# Design review: a minibinder for an M67 family metallopeptidase

The target is an M67 family metallopeptidase from Acidobacteriota.

Target sequence: MSYTPKMKRAVRSRRKVYGQLLKHARRQPHRECCGILAGQDGLITQAFPAKNIAADPVRNYEIAPTEIVRLMEELRKRRLEFLGIYHSHPNWMDTNEPSPKDIALAHYSEAIYFIVTPRPYATAPIRAFSIRDRRAMELEIKILP

Starting binder sequence: MERDRDSARRRRRRSRADRLFLAILRDLIRYLLKAQGQGASSDEVEELRQMFVDVILDYLKRR

The two are predicted to dock like this:
Amino acid sequence: MSYTPKMKRAVRSRRKVYGQLLKHARRQPHRECCGILAGQDGLITQAFPAKNIAADPVRNYEIAPTEIVRLMEELRKRRLEFLGIYHSHPNWMDTNEPSPKDIALAHYSEAIYFIVTPRPYATAPIRAFSIRDRRAMELEIKILP
Amino acid sequence: MERDRDSARRRRRRSRADRLFLAILRDLIRYLLKAQGQGASSDEVEELRQMFVDVILDYLKRR
């Protein structure tokens, strides 16, 4: 296998937002939490938690499209861009990589998908992915103050 | 040359906005069809239909 070092694509986030995602997932570690990420010029500056309406929220997340619409209206009023979607993998899961279901259901190809584990002491408790054409590519998360 | 770069940036933002709009429309349509197949009330279906129309009209005003 040939090895060619590359710079990973990166996504930038305020430290406050990164902490908010962890806090949200850790408040409900046994079921999936979710929400959207917003900001300006590619910098994530705010998180907007959303209700998980999945029939089985222990193993799935779903944000109602009607809630997505209302959140997009709120972003426009605040002059924020929609940048991503986050959800958690509950503490019974061993990984914060996107599942095949996560990949199949990633309908917003322009969004960055953040996957959060509520597990304490995880070395990478939040990972970010671009998901397009049924493939996920991991992005480096750059934390800004 | 600088004018060309600014034009390219504006095109990318518009294209990204168009793709997001279409993704939202697709999800709303799927949601409406699912609700109808599950026997949603006429009030629920009407609310979804109105939201679908509002999303389209709002997008067209901004283009």
């Amino acid at each position: 296998m040939s090895y060619t070092p590359k710079m990973k694509r990166a996504v930038r986030s305020r430290r406050k937002v990164y902490g908010q995602l962890l806090k949200h997932a850790r408040r409900q570690p046994h079921r999936e939490c979710c929400g959207i990420l917003a900001g300006q010029d590619g910098l994530i500056t705010q998180a907007f938690p959303a209700k998980n309406i999945a029939a089985d929220p222990v193993r799935n997340y779903e944000i109602a499209p009607t809630e997505i619409v209302r959140l997009m209206e709120e972003l426009r009023k605040r002059r924020l861009e929609f940048l991503g979607i986050y959800h958690s993998h509950p503490n019974w899961m061993d990984t914060n990589e996107p599942s095949p279901k996560d990949i199949a259901l990633a309908h917003y190809s322009e969004a960055i998908y953040f996957i959060v584990t509520p597990r304490p002491y995880a070395t990478a408790p939040i990972r970010a992915f671009s998901i397009r054409d049924r493939r996920a590519m991991e992005l480096e998360i750059k934390i800004l103050p | 040359m600088e004018r060309d770069r600014d034009s390219a940036r504006r095109r990318r933002r518009r294209s990204r906005a168009d793709r997001l709009f279409l993704a939202i429309l697709r999800d709303l349509i799927r949601y409406l069809l699912k609700a109808q197949g599950q026997g949603a009330s006429s009030d629920e279906v009407e609310e979804l239909r109105q939201m679908f129309v509002d999303v389209i009209l709002d997008y067209l005003k901004r283009r």

All structures here were computed, and every change in binding is a prediction rather than a measurement.

## Step 1: L20M + D27F + D58Q

Predicted binding was far weaker with L20M + D27F + D58Q than for the parent, here the starting design. In the binder's first helix, L20 had rested against target F82 and Y108, while D27 touched P65 and H107 and hydrogen-bonded to Y108. D58, in the second helix, had formed a salt bridge with target R76. The variant could not be placed reliably. Removing both carboxylates may have mattered, but no mutation was isolated.

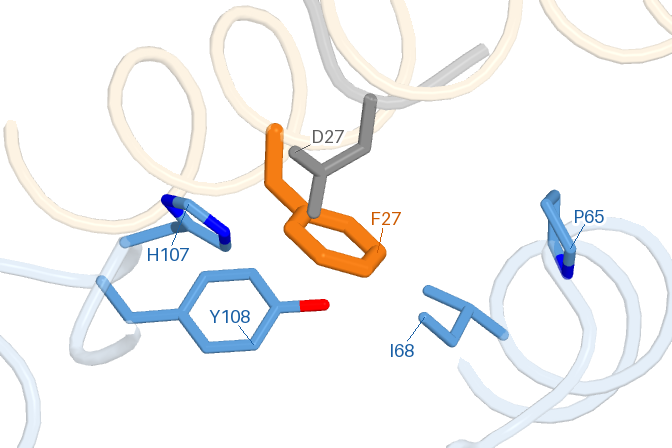
D27F beside target P65, I68, H107 and Y108, with the old side chain gray, the new one orange and target residues blue. Throughout, dashed lines are the polar contacts of just the one model drawn; the description keeps to bonds found in a majority of the models.

## Step 2: R10Q

R10Q left predicted affinity about the same. Neither side chain at this first-helix position held a steady contact with the target. A salt bridge appeared between binder K34 and target E62 without evident benefit, and the parent was kept.

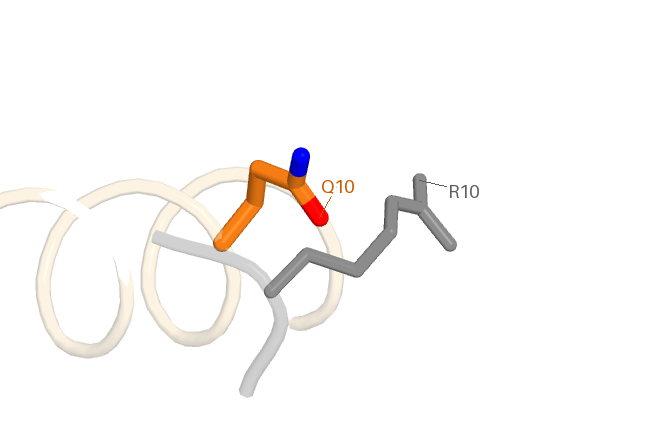
R10Q, with no target residue near enough to draw.

## Step 3: R19N + L28W + R30T

The calculation strongly disfavored R19N + L28W + R30T. In the parent, R19 paired with target E110, L28 lay against P65 and V69, and R30 hydrogen-bonded to H107. No dependable binding mode emerged for the variant. The shorter, neutral replacements may have missed the arginines' partners, or tryptophan may have crowded the interface.

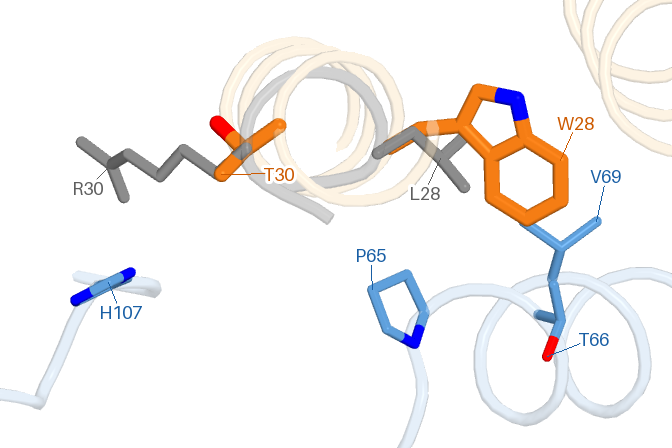
L28W and R30T with target P65, T66, V69 and H107.

## Step 4: L28Q + Y31L + V55K

L28Q + Y31L + V55K ranked far lower. Binder L28, Y31 and V55 had together covered the target helix at P65, T66 and V69. The variant's position was uncertain, but an amide and a charge would plausibly suit this largely nonpolar surface poorly, and the ring at 31 was lost too.

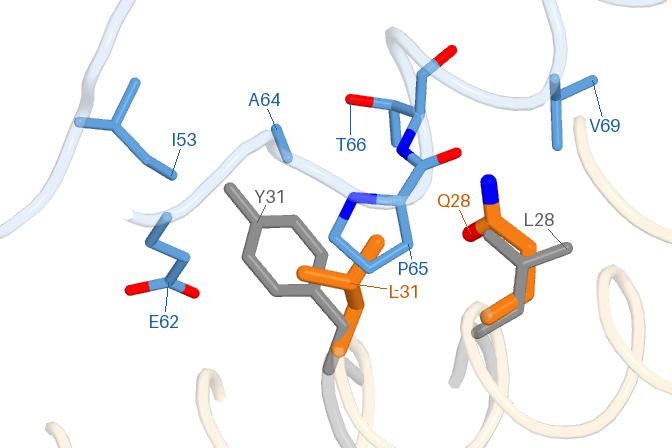
L28Q and Y31L, laid onto the parent's pose, with target I53, E62, A64, P65, T66 and V69.

## Step 5: R19N + I24L + L28V

Predicted affinity fell sharply with R19N + I24L + L28V, and the complex could not be modelled with confidence. Asparagine removed the charge facing target E110. The other mutations reshaped I24, which had touched target I68 and Y108, and shortened L28 over P65 and V69. Both positions stayed hydrophobic, but their effects could not be separated from that of the lost charge.

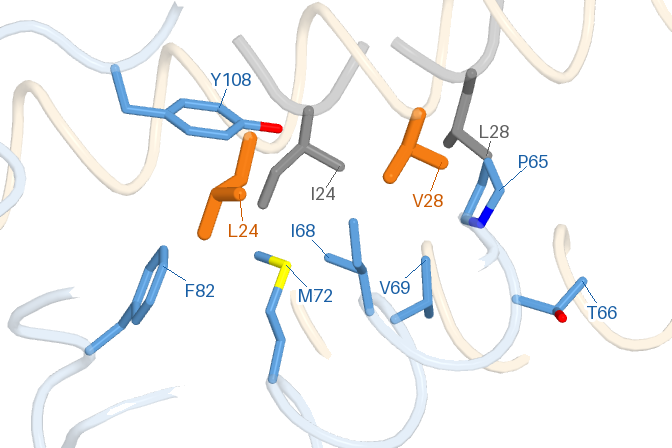
I24L and L28V with target P65, T66, I68, V69, M72, F82 and Y108.

## Step 6: I24V

I24V gave weaker predicted binding. Valine retained the contacts with target I68 and Y108 and added M72, while binder R26 gained a hydrogen bond to the backbone of target H107. These contacts do not explain the decline. Valine, one carbon smaller, may have filled the space less well.

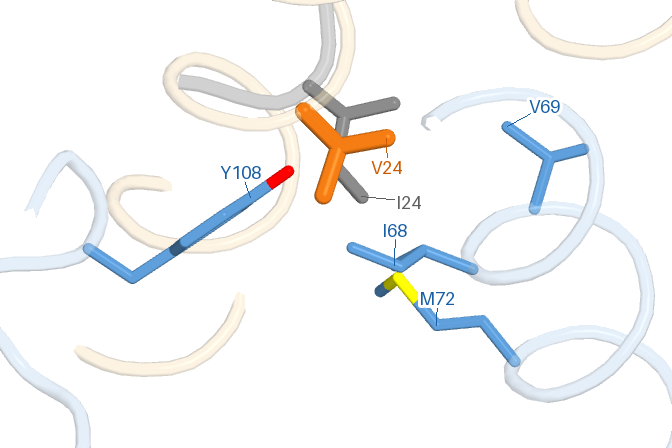
I24V with target I68, V69, M72 and Y108.

## Step 7: E47D + M51A + D58G

E47D + M51A + D58G, all in the second helix, ranked lower. Position 47 had no steady target contact before or after. Alanine gave up methionine's contacts with target T66 and V69, and glycine gave up the salt bridge with R76. Binder R30 settled against target H107, but L28 lost V69 and Y31 lost T66. The second helix may therefore help seat the first, and glycine could also have destabilized it.

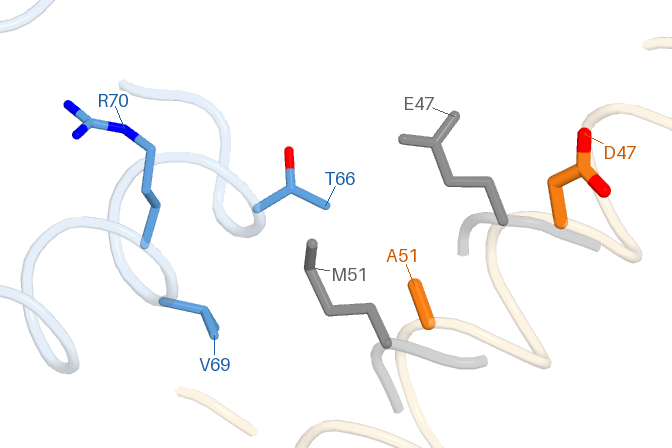
M51A and E47D with target T66, V69 and R70.

## Step 8: L28V

Predicted affinity was lower with L28V alone. Valine kept target V69 but no longer reached P65, and the binder shifted. Binder R16 lost its hydrogen bonds to the backbone of target F82 and E110 and came near the like-charged target R9, while I24 left I68. New contacts, from binder R13 to target D41 and from L20 to L83, evidently did not compensate. Leucine's reach appeared to help hold the helix in place.

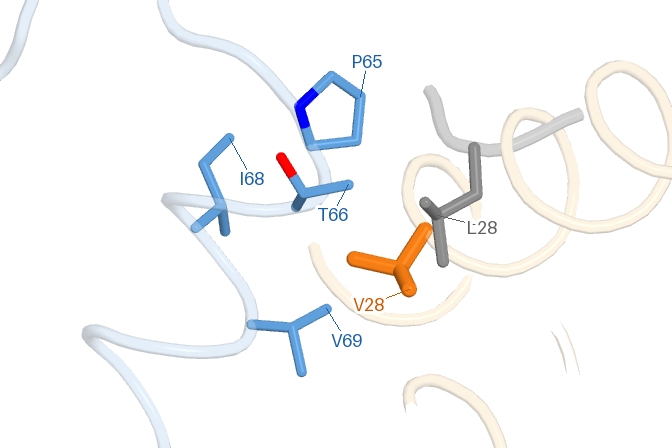
L28V with target P65, T66, I68 and V69.

## Step 9: L28H

L28H was heavily disfavored by the calculation, which found no trustworthy placement for it. Leucine had met the hydrocarbon side chains of target P65 and V69. Histidine's flat, polar ring probably matched them poorly, since they offer its nitrogens no hydrogen-bond partners.

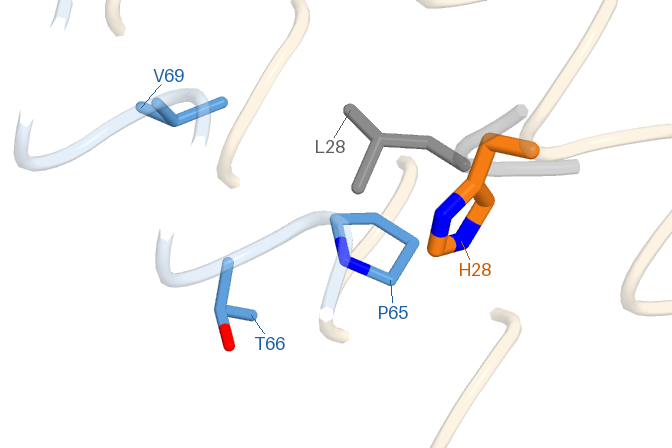
L28H with target P65, T66 and V69.

## Step 10: R30Q

R30Q ranked about level with the parent, which was retained. Arginine's hydrogen bond to target H107 disappeared, and glutamine made no lasting contact. That bond apparently contributed little, suggesting that its loss was not the main problem in step 3.

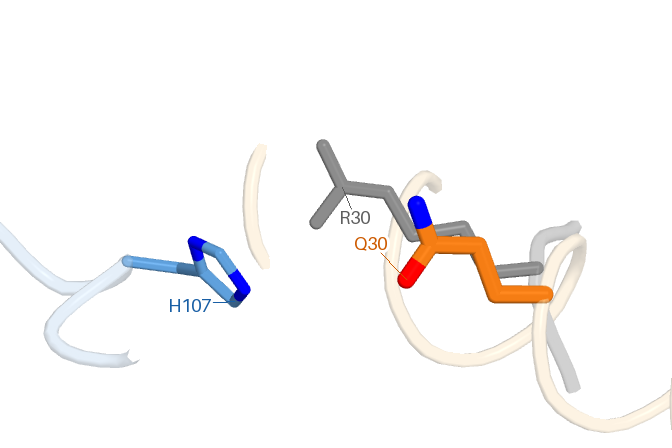
R30Q with target H107.

## Step 11: D27T + Y31L + E47D

D27T + Y31L + E47D produced far weaker predicted binding and no reliable complex. Binder D27 had hydrogen-bonded to target Y108, and Y31 had covered P65 and T66. Because E47 had no steady contact, the loss of the carboxylate at 27 or the ring at 31 seemed the likelier cause.

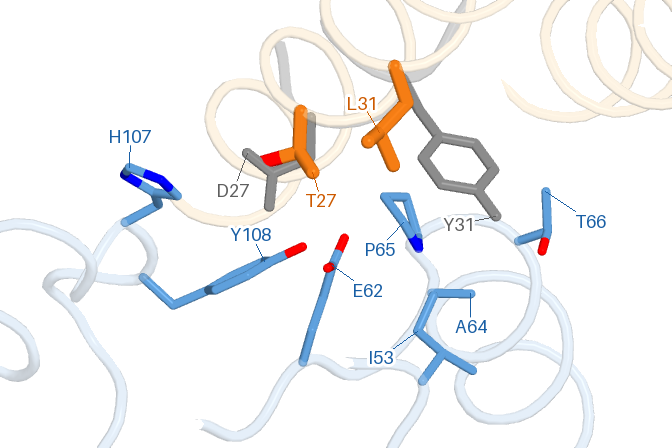
Y31L and D27T, laid onto the parent's pose, with target I53, E62, A64, P65, T66, H107 and Y108.

## Step 12: I24Y

With I24Y, predicted affinity was much lower and the binder's placement became uncertain. Isoleucine had sat against target I68 and Y108, where a large ring with a polar tip may not fit. Together with I24V, this suggested a site sensitive to size in both directions.

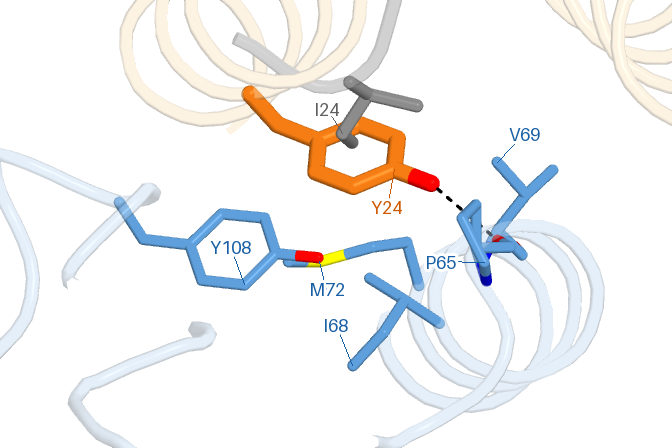
I24Y with target P65, I68, V69, M72 and Y108.

## Step 13: L20I

L20I gave stronger predicted binding and became the parent. Leucine had touched target F82 and Y108; isoleucine kept F82 and exchanged Y108 for E110. One helical turn away, binder I24 gained target M72. The two residues are isomers, so the benefit probably came from shape, with the branch nearer the backbone fitting this surface better.

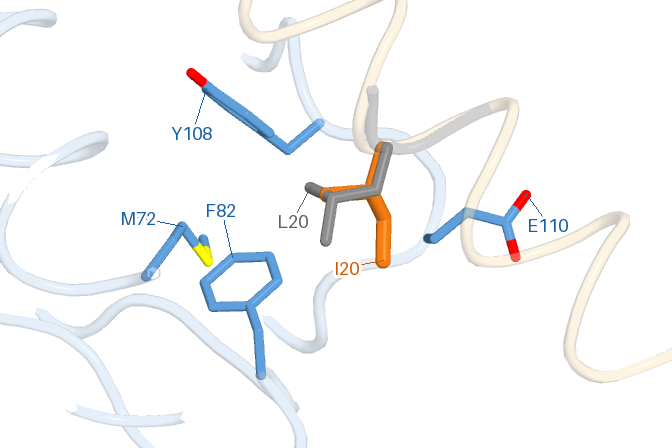
L20I with target M72, F82, Y108 and E110.

## Step 14: I24T + Y31T + M51S

I24T + Y31T + M51S ranked far below the new parent, with no convincing binding mode. Binder I24 had contacted target I68, M72 and Y108, Y31 had contacted P65 and T66, and M51 had contacted T66 and V69. Small hydroxyl-bearing side chains at all three sites likely removed much of the buried nonpolar surface.

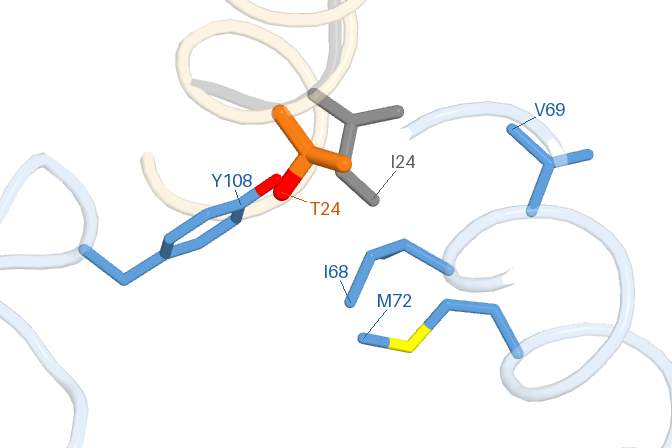
I24T, laid onto the parent's pose, with target I68, V69, M72 and Y108.

## Step 15: K34R

The calculation favored K34R, and it was carried forward with L20I. In this parent, K34, late in the first helix, already formed a salt bridge with target E62, and arginine preserved it. The contacts alone do not account for the gain, although arginine's broad guanidinium group may engage a carboxylate with better geometry.

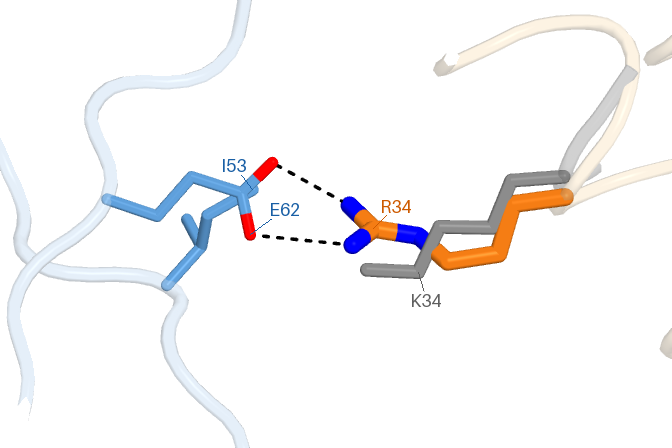
K34R with target I53 and E62.

## Step 16: L28Y

L28Y lowered predicted affinity. Tyrosine kept target P65 but traded V69 for T66, and farther along the helix binder R16 lost its salt bridge with target E110. As with valine, a changed fit at 28 seemed to disturb a distant anchor.

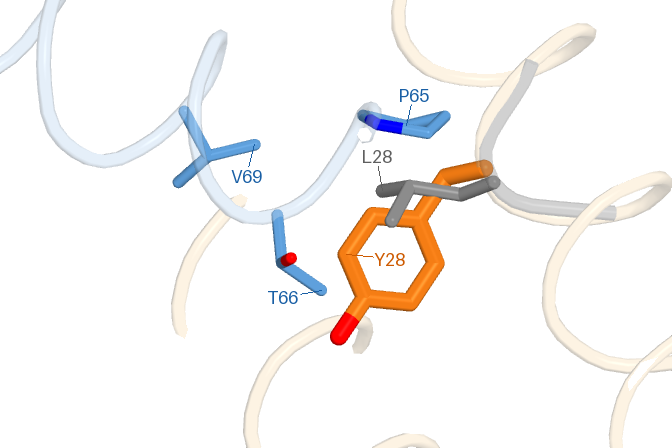
L28Y with target P65, T66 and V69.

## Step 17: R13K

Predicted binding was essentially unchanged by R13K, so the parent stood. Binder R13 had formed a salt bridge with target E81, whereas lysine held no steady contact. This pairing at the interface's edge was apparently dispensable, perhaps because water competes well for exposed charges.

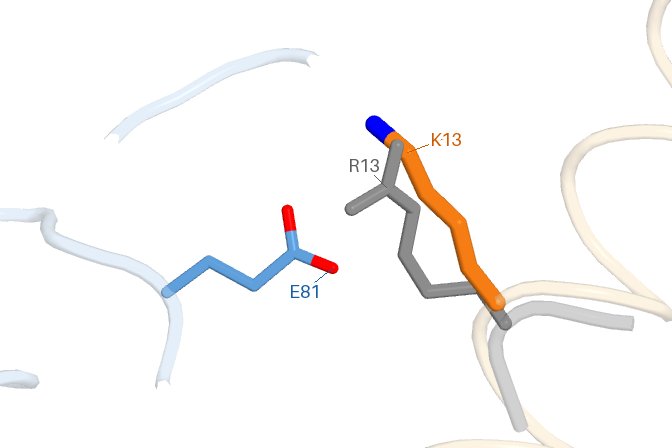
R13K with target E81.

## Step 18: D27E + Y31F + L57R

D27E + Y31F + L57R ranked higher, and all three mutations entered the parent. The longer glutamate kept target P65 and Y108 and reached H107, although aspartate's hydrogen bond to Y108 was lost. Phenylalanine retained tyrosine's contacts with target I53, P65 and T66 and added A64, consistent with a nonpolar patch that needs no hydroxyl. Position 57, in the second helix, had no steady target contact with either residue.

Elsewhere, binder L28 gained target T66, I24 lost Y108, and D58 lost its salt bridge with R76. The improvement could not be assigned to any one mutation.

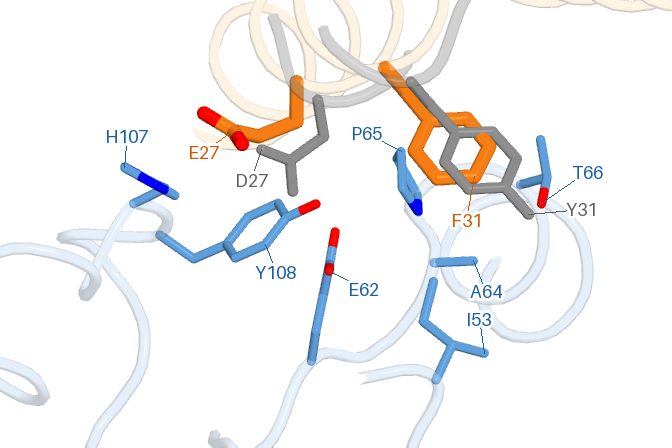
Y31F and D27E with target I53, E62, A64, P65, T66, H107 and Y108.

## Step 19: R9K

R9K made no appreciable difference to the ranking and was not adopted. Binder position 9, early in the first helix, stayed positively charged and without a steady target contact.

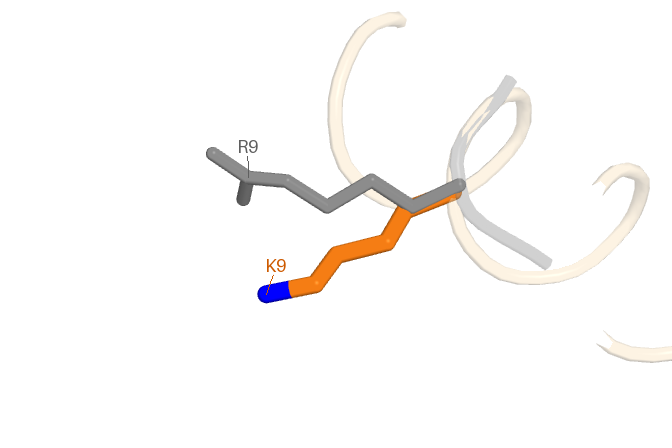
R9K, with no target residue close enough to show.

## The final design

The best design came from step 18 and carried L20I + D27E + Y31F + K34R + L57R. It ranked far higher than the start, and its interface was predicted with confidence.

Final binder sequence: MERDRDSARRRRRRSRADRIFLAILRELIRFLLRAQGQGASSDEVEELRQMFVDVIRDYLKRR

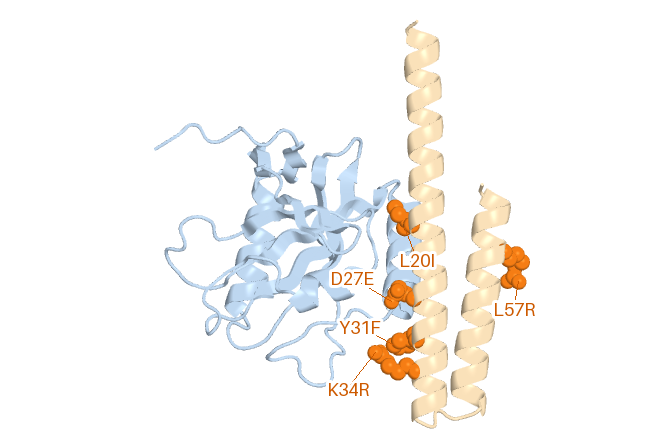
The final complex, with the target pale blue, the binder pale orange and side chains that differ from the start as orange spheres.

## What this target wants from a binder

The predictions favored a closely fitted nonpolar stripe along the binder's first helix: isoleucine at 20 against target F82, isoleucine at 24 against I68, leucine at 28 over P65, and an aromatic ring at 31 over I53, A64, P65 and T66. Smaller or bulkier residues at 24 and 28 were disfavored, as was histidine at 28. M51 and V55 extended this surface over target V69. Variants that shrank 51, charged 55 or removed the ring at 31 ranked lower, though always alongside other mutations.

Around that stripe, the favored design placed positive charges opposite target glutamates, with R16 and R19 at E110 and R34 at E62. It also kept an acidic residue at 27 beside target H107 and Y108, a preference never tested alone. Binder positions 9, 10, 13 and 30 tolerated the substitutions tried singly. Like charges remained close in the final model, binder D58 to target E73 and binder R62 to target R76, and whether relieving them would raise predicted affinity was left untested.